Interface mutations in a nanobody against a Jannaschia protein

The target is the regulator of ribonuclease activity B domain-containing protein from Jannaschia.

Target sequence: MTFDYAAQKAETERLWAEMSAAHDLPAEGRLDLHFFPDGADADATEFMGWLEDNGFEVEHYPADDDPEEGDDGRETIEAQTGVMPLSPATIHAEERRTTEAALRFGFRPDGWGFMGA

Starting nanobody, numbered sequentially along the chain: QVQLQESGGGLVQPGGSLRLSCAASGFTFSRYYMSWVRQAPGEGREWVSSISRGLGRTYYADSVKGRFTIARDNVKNTLYLLMDSLKSDDTAVYYCARSSFPPWGGEPDYWGQGTQVTVSS

Predicted structure:
């Protein structure tokens, strides 16, 4: 099964257009990219190692065997860039290279966000 | 059931300080981004500050940067906003909000009832 990068790019363009129509977005900031496992064989250690080697700060939230009702309890890996230009093109460039790595280690992308202004 | 309960608001003179608290329950507090958002009378909601899960990185709106400090205590499940050098423009109801994503990528999924901060001479 091949990942649909064109659909990912289109979604990023759509979200950016919606946000920029409603807000004055920062020109630069730190991008957070989220990932969850795509099956039991996902290799979090290897994926996090790749992310760290490629300049991301990484946070890992292991699966919770007994989550409270207000939690989904799923495993999540979050990667944060340094300060970078923010645009649909720069965001999708980070999505593309991190998704390529994620898929090799059994993870799937779960969106992005940034904090700012 | 998720609950967020703000406290610590009040009336203060310009230049004064307040500490807001938000008690959280019903979820694993450390797994969520937490934010303060304020609403002045007759205005929309304005993002004030956020703190990430995990590493606890902090972010501030330009209007409060250098004057406000966000902090979290993951043992006590409590979010704080330390407000210094308060001005009349800071008068608002302050809300605690929970999110799975940073502010520009997803909306908060739970909000508290708010606590009133009034800055007047």
């Amino acid at each position: 099964m091949t990942f649909d990068y064109a659909a990912q790019k289109a979604e990023t363009e759509r979200l950016w257009a919606e946000m920029s129509a409603a807000h004055d977005l920062p020109a630069e900031g730190r991008l957070d990219l989220h990932f969850f496992p795509d099956g039991a064989d996902a290799d979090a250690t290897e994926f996090m190692g790749w992310l760290e080697d490629n300049g991301f700060e990484v946070e890992h939230y292991p699966a919770d065997d007994d989550p409270e009702e207000g939690d989904d309890g799923r495993e999540t890996i979050e990667a944060q860039t340094g300060v970078m230009p923010l645009s649909p093109a720069t965001i999708h460039a980070e999505e593309r290279r991190t998704t390529e790595a994620a898929l090799r280690f059994g993870f799937r992308p779960d969106g992005w966000g940034f904090m700012g202004a | 059931q998720v609950q967020l309960q703000e406290s610590g608001g009040g009336l203060v003179q310009p230049g004064g300080s307040l500490r807001l608290s938000c008690a959280a329950s019903g979820f694993t507090f450390s797994r969520y981004y937490m934010s303060w958002v304020r609403q002045a009378p007759g205005e929309g909601r304005e993002w004030v500050s956020s703190i990430s899960r995990g590493l606890g990185r902090t972010y501030y709106a330009d209007s409060v940067k250098g004057r406000f400090t966000i902090a979290r205590d993951n043992v006590k499940n409590t979010l704080y906003l330390l407000m210094d050098s308060l001005k009349s423009d800071d008068t608002a109801v302050y809300y605690c909000a929970r999110s799975s994503f940073p502010p520009w990528g997803g909306e908060p999924d739970y909000w508290g009832q708010g606590t009133q901060v009034t800055v007047s001479s």

Every structure here is computed, and each reported effect rests on a model's assessment of the predicted interface, not on a measurement.

In trial 1, F27→Y in the binder's CDR1 is expected to leave affinity for the target about the same. F27 hydrogen-bonds through its backbone to target E68. Y27 only grazes the target's E68–G70 loop, while the backbone of binder Q1 gains a bond to target E69, perhaps an even exchange. The starting design remains the reference, the best design so far and the one on which each trial is built.

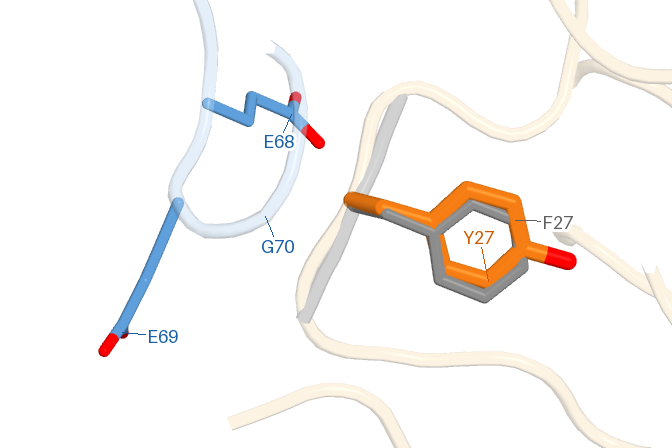
F27→Y beside target E68, E69 and G70 (blue), with the old side chain (gray) overlaid on the pose of the new one (orange). In every panel, a dashed line is a polar contact in that particular model; only those that persist from model to model count as bonds in the text.

Trial 2 makes R53→L in CDR2, and the bottom line is poorer predicted binding. R53 forms a salt bridge with target E78, lies against target Y61 and bonds to it through the backbone. Leucine cannot supply the charge, which may explain why the variant has no reliably modelled position on the target.

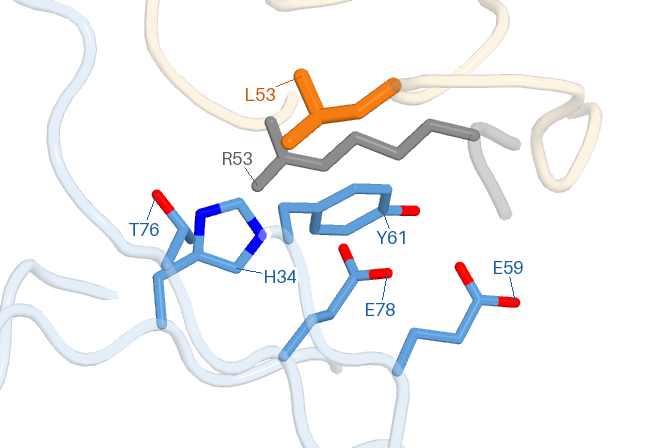
R53→L with target E59, Y61 and E78.

In trial 3, the complex bearing S30→L and R31→I in CDR1 and Y59→F in CDR2 is predicted to be looser than the reference. S30 has no stable contact, but R31 hydrogen-bonds to the backbone of target P62, and Y59 bonds to target Q80 while resting on M115. The replacements lack those bonding groups, a plausible cost, although the variant's placement is too uncertain to confirm it.

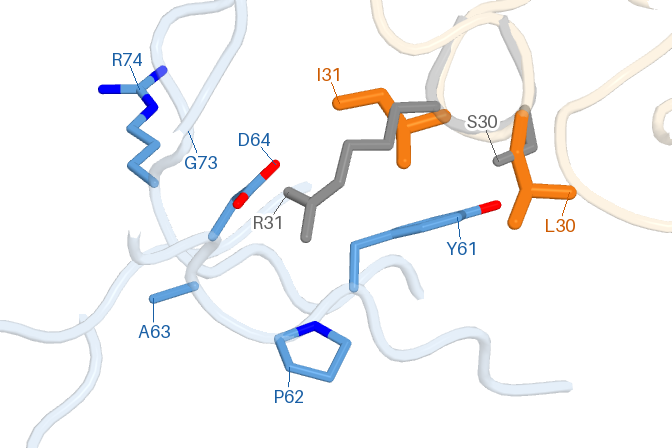
R31→I and S30→L, overlaid on the reference pose near target Y61, P62 and D64.

Trial 4 combines R31→V in CDR1 with I51→D and R53→Y in CDR2, and predicted binding goes down. The arginines that engage target P62 and E78 are both removed. I51 has no regular partner on the target, so an aspartate there might instead disturb the nanobody's own packing. No dependable pose emerges to distinguish these explanations.

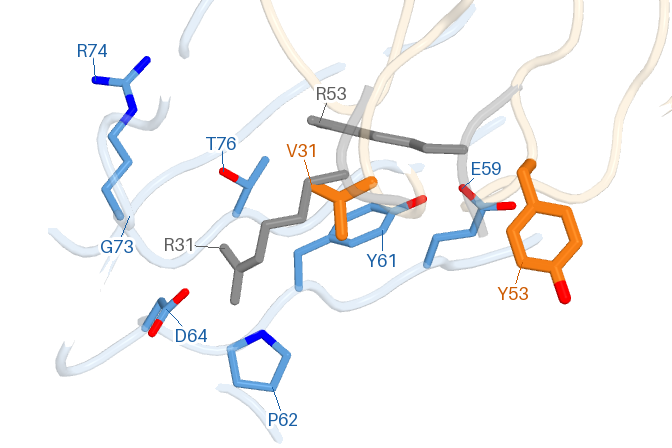
R31→V and R53→Y, overlaid on the reference pose near target E59, Y61 and P62.

In trial 5, L55→G and R57→S in CDR2, with P102→F in CDR3, are expected to lower affinity. L55 makes no lasting contact, while R57 bonds to target Q80 but sits near the like charge of target R30. P102 fits against target D32 and G113–M115, where phenylalanine may be too bulky. The new contacts are uncertain, and no single mutation can be blamed.

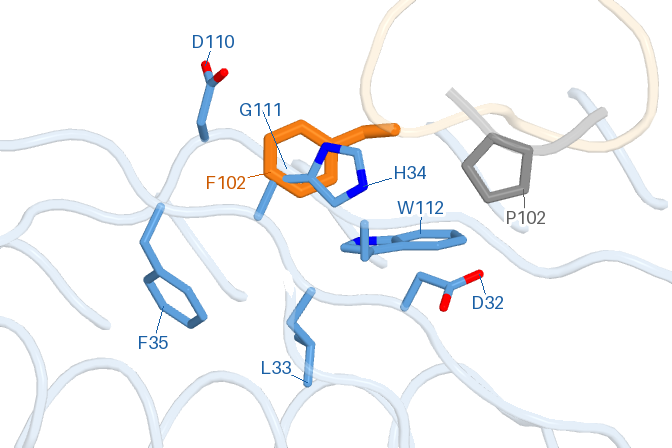
P102→F, overlaid on the reference pose near target D32, H34 and W112.

Trial 6 makes T28→N in CDR1, with predicted binding essentially unaffected. T28 only brushes target D64 and D71, whereas N28 forms a backbone hydrogen bond to D71. Such a bond needs no particular side chain and apparently adds little here. The reference keeps T28.

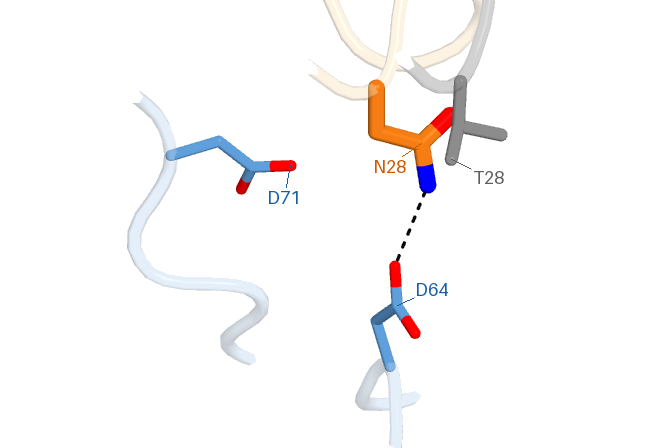
T28→N beside target D64 and D71.

In trial 7, the modelled complex with R98→L in CDR3 is likely looser than the reference. R98 hydrogen-bonds to the backbone of target G70, within an acidic loop. Leucine offers neither a side-chain donor nor a complementary charge, and the model cannot place the variant with confidence. This suggests that R98 helps hold that loop.

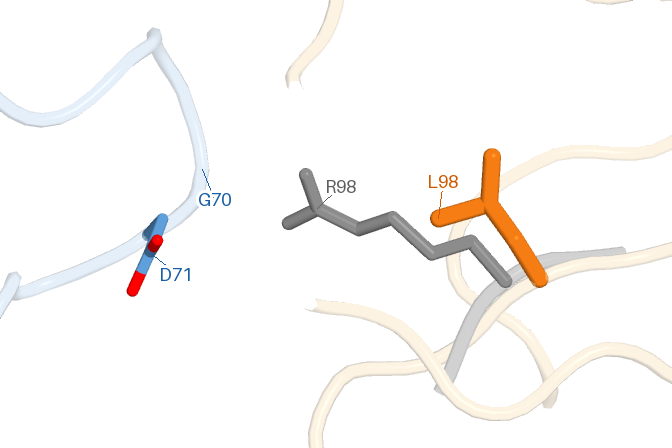
R98→L beside target G70 and D71.

Trial 8 brings R53→W, G54→S and R57→S into CDR2, and computed binding falls. Tryptophan cannot reproduce the salt bridge to target E78, and serine at 57 may not reach target Q80. G54, which skims target Y61, gains a side chain. The resulting pose is unreliable, but the outcome agrees with the cost of replacing R53 alone.

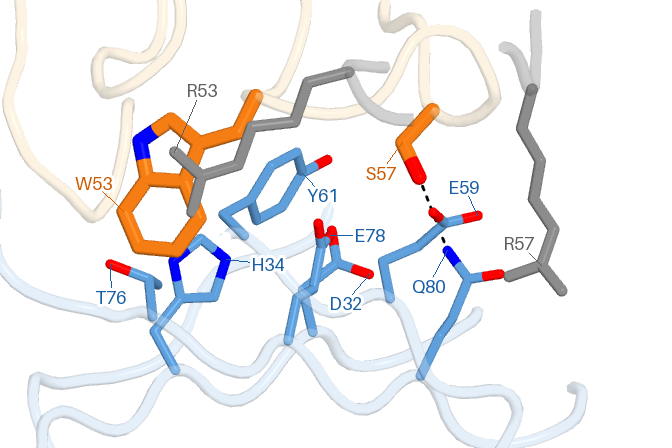
R57→S and R53→W with target Y61, E78 and Q80.

In trial 9, R57→N in CDR2, with S100→K and W104→S in CDR3, is expected to reduce affinity. Besides altering the partner of target Q80, this set puts a long, charged side chain where S100 just reaches target H34. It also removes the W104 ring that lies on target F114 and M115. Lost nonpolar packing is a reasonable guess, since the variant's own contacts remain unresolved.

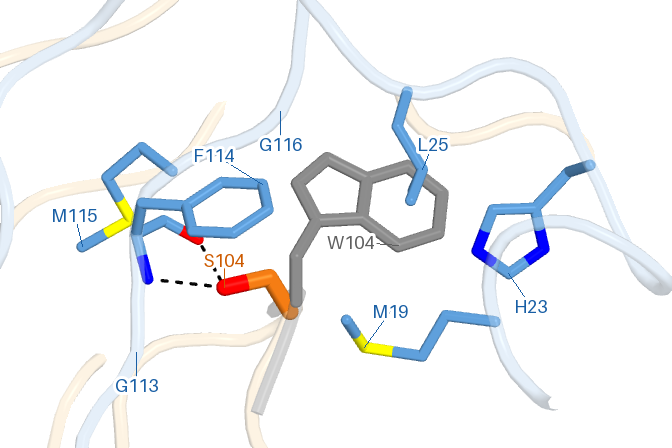
W104→S among target M19, H23, F114 and M115.

Trial 10 joins S52→M and R57→Y in CDR2 to G105→Y in CDR3, and the net result is poorer predicted binding. S52 lightly touches target E59 and M115, and G105 does the same at target M19, W112 and G113. These small residues may leave little room for larger ones, though no trustworthy pose shows a clash.

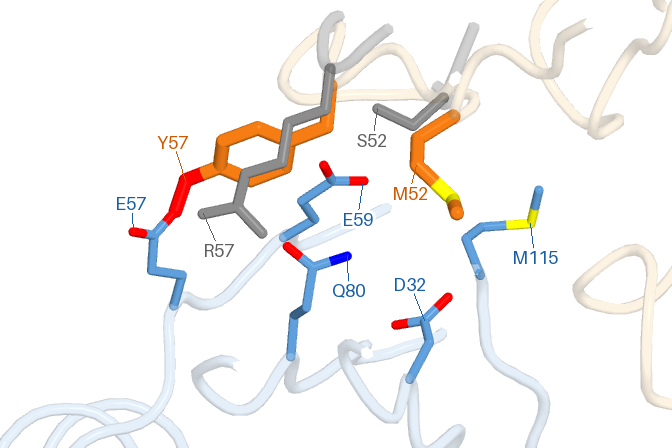
R57→Y and S52→M with target E59, Q80 and M115.

In trial 11, the complex carrying R31→M in CDR1 and R98→Q and P102→R in CDR3 is predicted to be looser. The arginines that bond to the target backbone at P62 and G70 are gone, and a flexible, charged residue replaces the compact proline against target G113–M115. Any of these could account for the decline, and the binding geometry is uncertain.

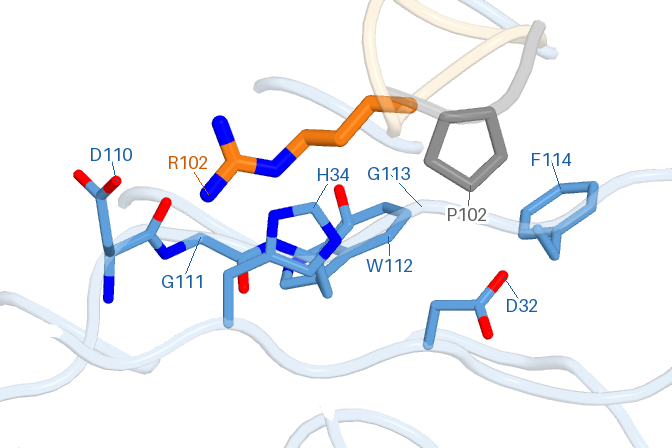
P102→R, overlaid on the reference pose near target D32, G113 and F114.

Trial 12 makes L55→H in CDR2, and predicted binding stays put. Neither leucine nor histidine engages the target consistently. Elsewhere, binder F101 gains packing against target D110, without evident benefit. The reference is still the starting design.

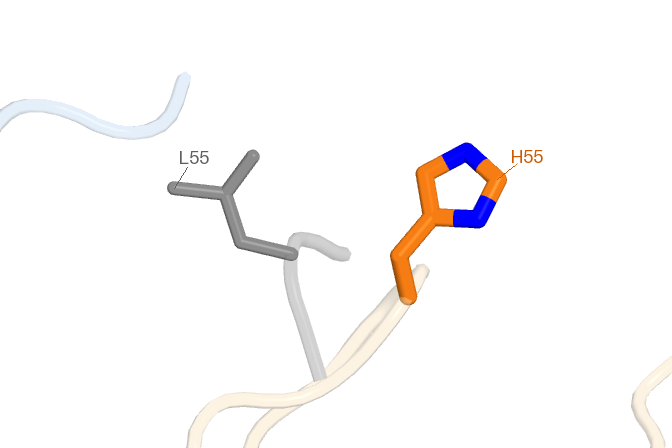
L55→H, with the old binder overlaid on the new pose and no target residue near enough to draw.

In trial 13, R57→D in CDR2, with P102→Y and W104→F in CDR3, is expected to lower affinity. The charge near target R30 is reversed, the proline on target G113–M115 gives way to a large ring, and the aromatic group on F114 and M115 shrinks. The fit of CDR3 may suffer, but the model offers no firm arrangement to inspect.

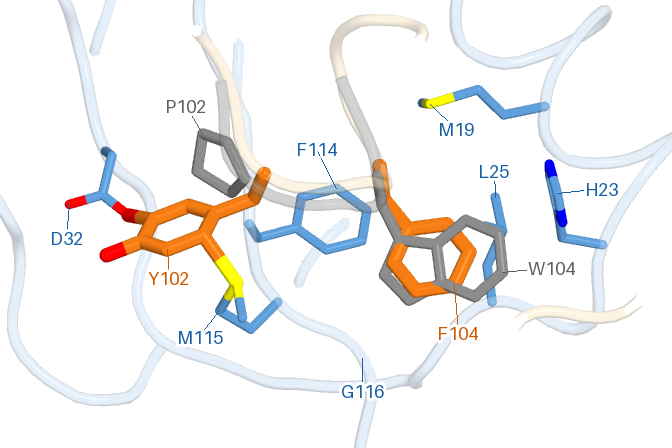
W104→F and P102→Y with target M19, D32, F114 and M115.

Trial 14 makes R57→D alone, and the bottom line is improved predicted binding. R57 bonds to and lies against target Q80, but also brings positive charge close to target R30. D57 has no persistent contact in this model, so relief of repulsion may outweigh the lost bond, even with binder E107 now near the like-charged target E18. The earlier replacements of R57 also removed its charge, but accompanying mutations could have masked any benefit, as the CDR3 pair in trial 13 appears to do. This variant becomes the reference.

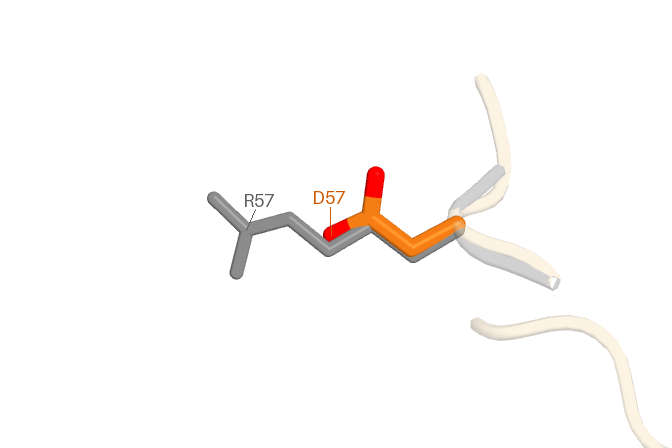
R57→D, with the old binder overlaid on the new pose and no target residue within drawing range.

In trial 15, W104→Y in CDR3 is expected to leave affinity intact. In the new reference, W104 nestles among target M19, H23, L25, P26, F114 and M115. Tyrosine keeps most of this packing, trades target P26 for G116, and preserves the main-chain hydrogen bond to F114. Either ring seems to suit this largely nonpolar patch, and the reference retains W104.

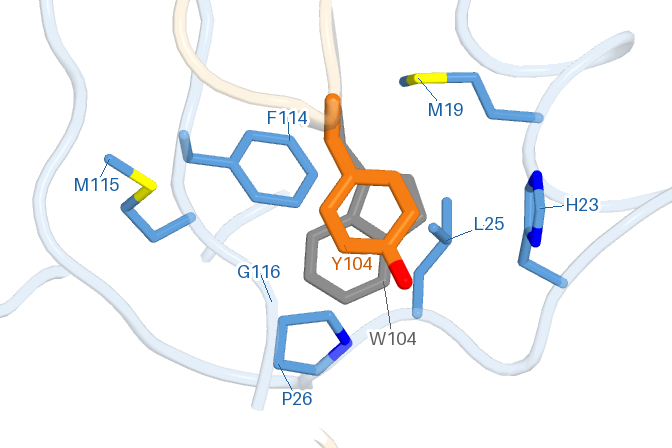
W104→Y among target M19, H23, L25, F114 and M115.

Trial 16 combines G26→R and T28→L in CDR1 with F101→Y in CDR3, and predicted binding drops sharply. In the reference, G26 makes a main-chain bond with target G70, T28 bonds to target D71 through both backbone and side chain, and F101 rests on target H34, G111 and W112. Losing glycine's flexibility and threonine's hydroxyl could disrupt CDR1, but the pose is doubtful and the mutations are not separated.

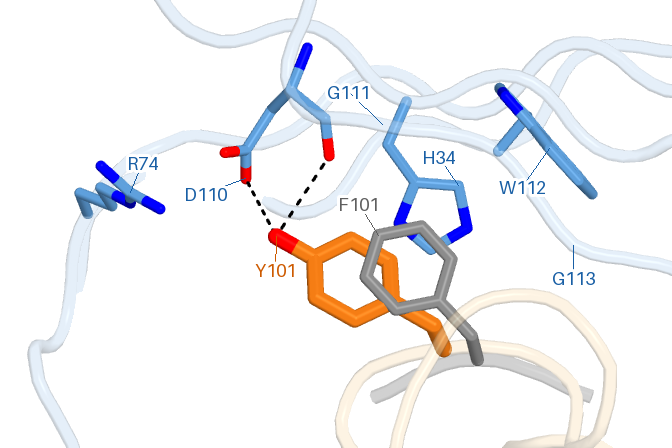
F101→Y with target H34, D110, G111 and W112.

In trial 17, R31→S in CDR1, with P102→F and P103→L in CDR3, is expected to lower affinity greatly. R31 forms a salt bridge with target D64 in the current reference, which serine cannot maintain. Both prolines contact target M115 and probably stiffen CDR3, so replacing them may cost shape as well as packing. The variant has no convincing docked position.

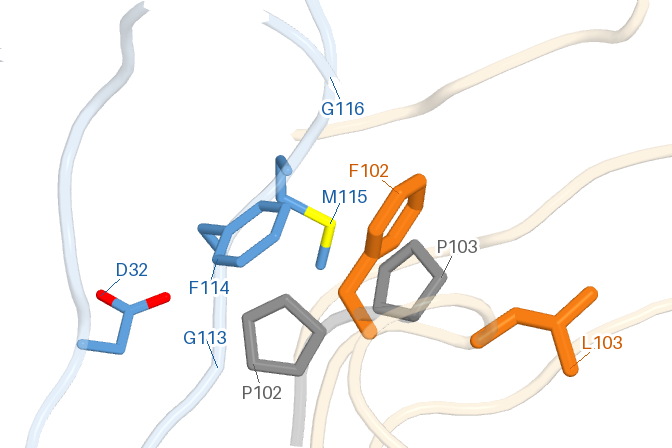
P102→F and P103→L beside target D32, G113, F114 and M115.

Trial 18 makes F101→Y, P103→Y and W104→Y in CDR3, and the net result is improved predicted binding. Y101 keeps a ring against target H34 and G111 and adds hydrogen bonds to the side chain and backbone of target D110. Y103 only grazes target M115, where proline packed, while Y104 occupies much the same patch as tryptophan. Elsewhere, binder R31 and Y33 regain bonds to target P62 and E78, respectively.

Since W104→Y alone is about neutral, the bonds to D110 are an attractive explanation, though a contribution from Y103 cannot be excluded. On that reading, the loss in trial 16 comes from its CDR1 mutations. All three tyrosines enter the reference, alongside D57.

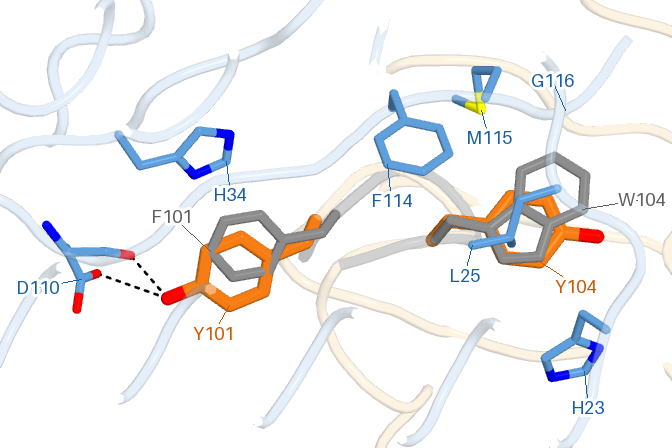
W104→Y and F101→Y with target H23, H34, D110 and F114.

In trial 19, the complex bearing L55→F in CDR2 and Y103→P and Y104→W in CDR3 is predicted to be tighter than the reference. Where leucine has no stable contact, F55 lies across the target's strands at D32, E57, V58, E59, E78 and Q80. Most of these are polar, but their side-chain carbons can support a flat ring. P103 again rests on target M115, and W104 recovers target P26.

The gain comes although binder Y101 loses its bond to the side chain of target D110 and binder D57 approaches the like-charged target D32. The broad new packing of F55 is a plausible cause, but it is not isolated from the two reversions. All three mutations are kept.

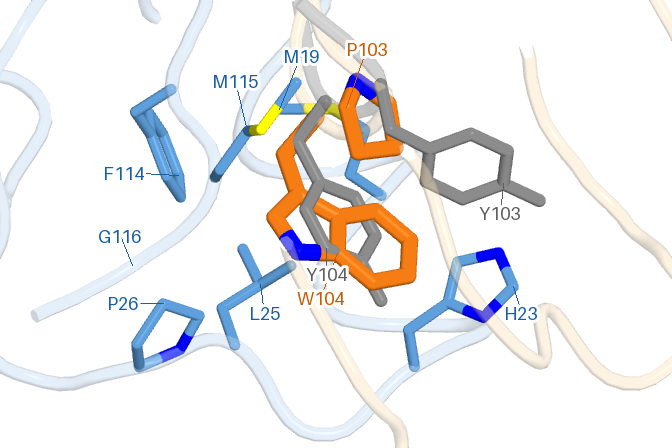
Y104→W and Y103→P among target H23, P26, F114 and M115.

The best design overall is that of trial 19, which differs from the start by L55→F, R57→D and F101→Y and is predicted to bind far better.

Final sequence: QVQLQESGGGLVQPGGSLRLSCAASGFTFSRYYMSWVRQAPGEGREWVSSISRGFGDTYYADSVKGRFTIARDNVKNTLYLLMDSLKSDDTAVYYCARSSYPPWGGEPDYWGQGTQVTVSS

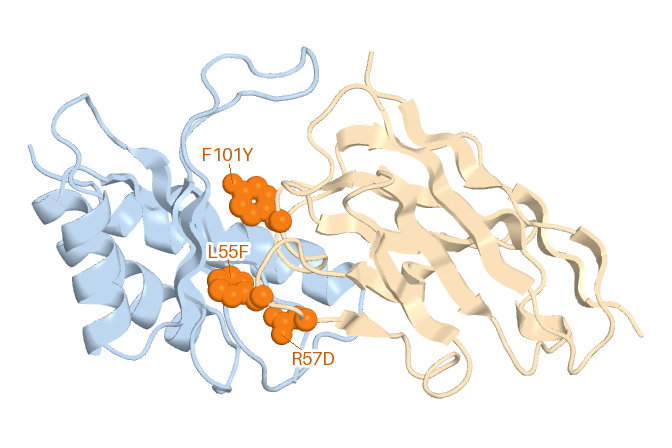
The whole final complex, with the target pale blue, the binder pale orange and the side chains from L55→F, R57→D and F101→Y as orange spheres.

The predictions favor a binder that meets the target's acidic E68–D71 loop with hydrogen bonds, supplied by the backbones of binder G26 and F27 and by T28, Y32 and R98. They also favor arginine at binder 31 and 53 against target Y61, with R53 pairing with target E78 and binder Y33 bonding to target D32 and E78. The evidence is most direct for R53 and R98, where leucine alone lowers predicted affinity. Positive charge is not favored everywhere, however: at binder 57, aspartate outperforms an arginine that sits near target R30, and in the final model it bonds to target Q80.

For packing, the favored binder has phenylalanine at 55 across the target's strands, where histidine adds nothing, and tyrosine at 101 against target H34 and D110, although both preferences come from combined mutations. Binder Y59, P102 and P103 cover the target's G113–M115 stretch, and tryptophan or tyrosine at 104 fills the patch between target M19 and F114. Position 103 can accommodate tyrosine in at least one setting, whereas every combination that puts a large residue at 102 fares worse. The predictions therefore argue against enlarging P102, stripping the ring from 104, replacing R53 or R98 with a nonpolar residue, or altering G26 and T28 together.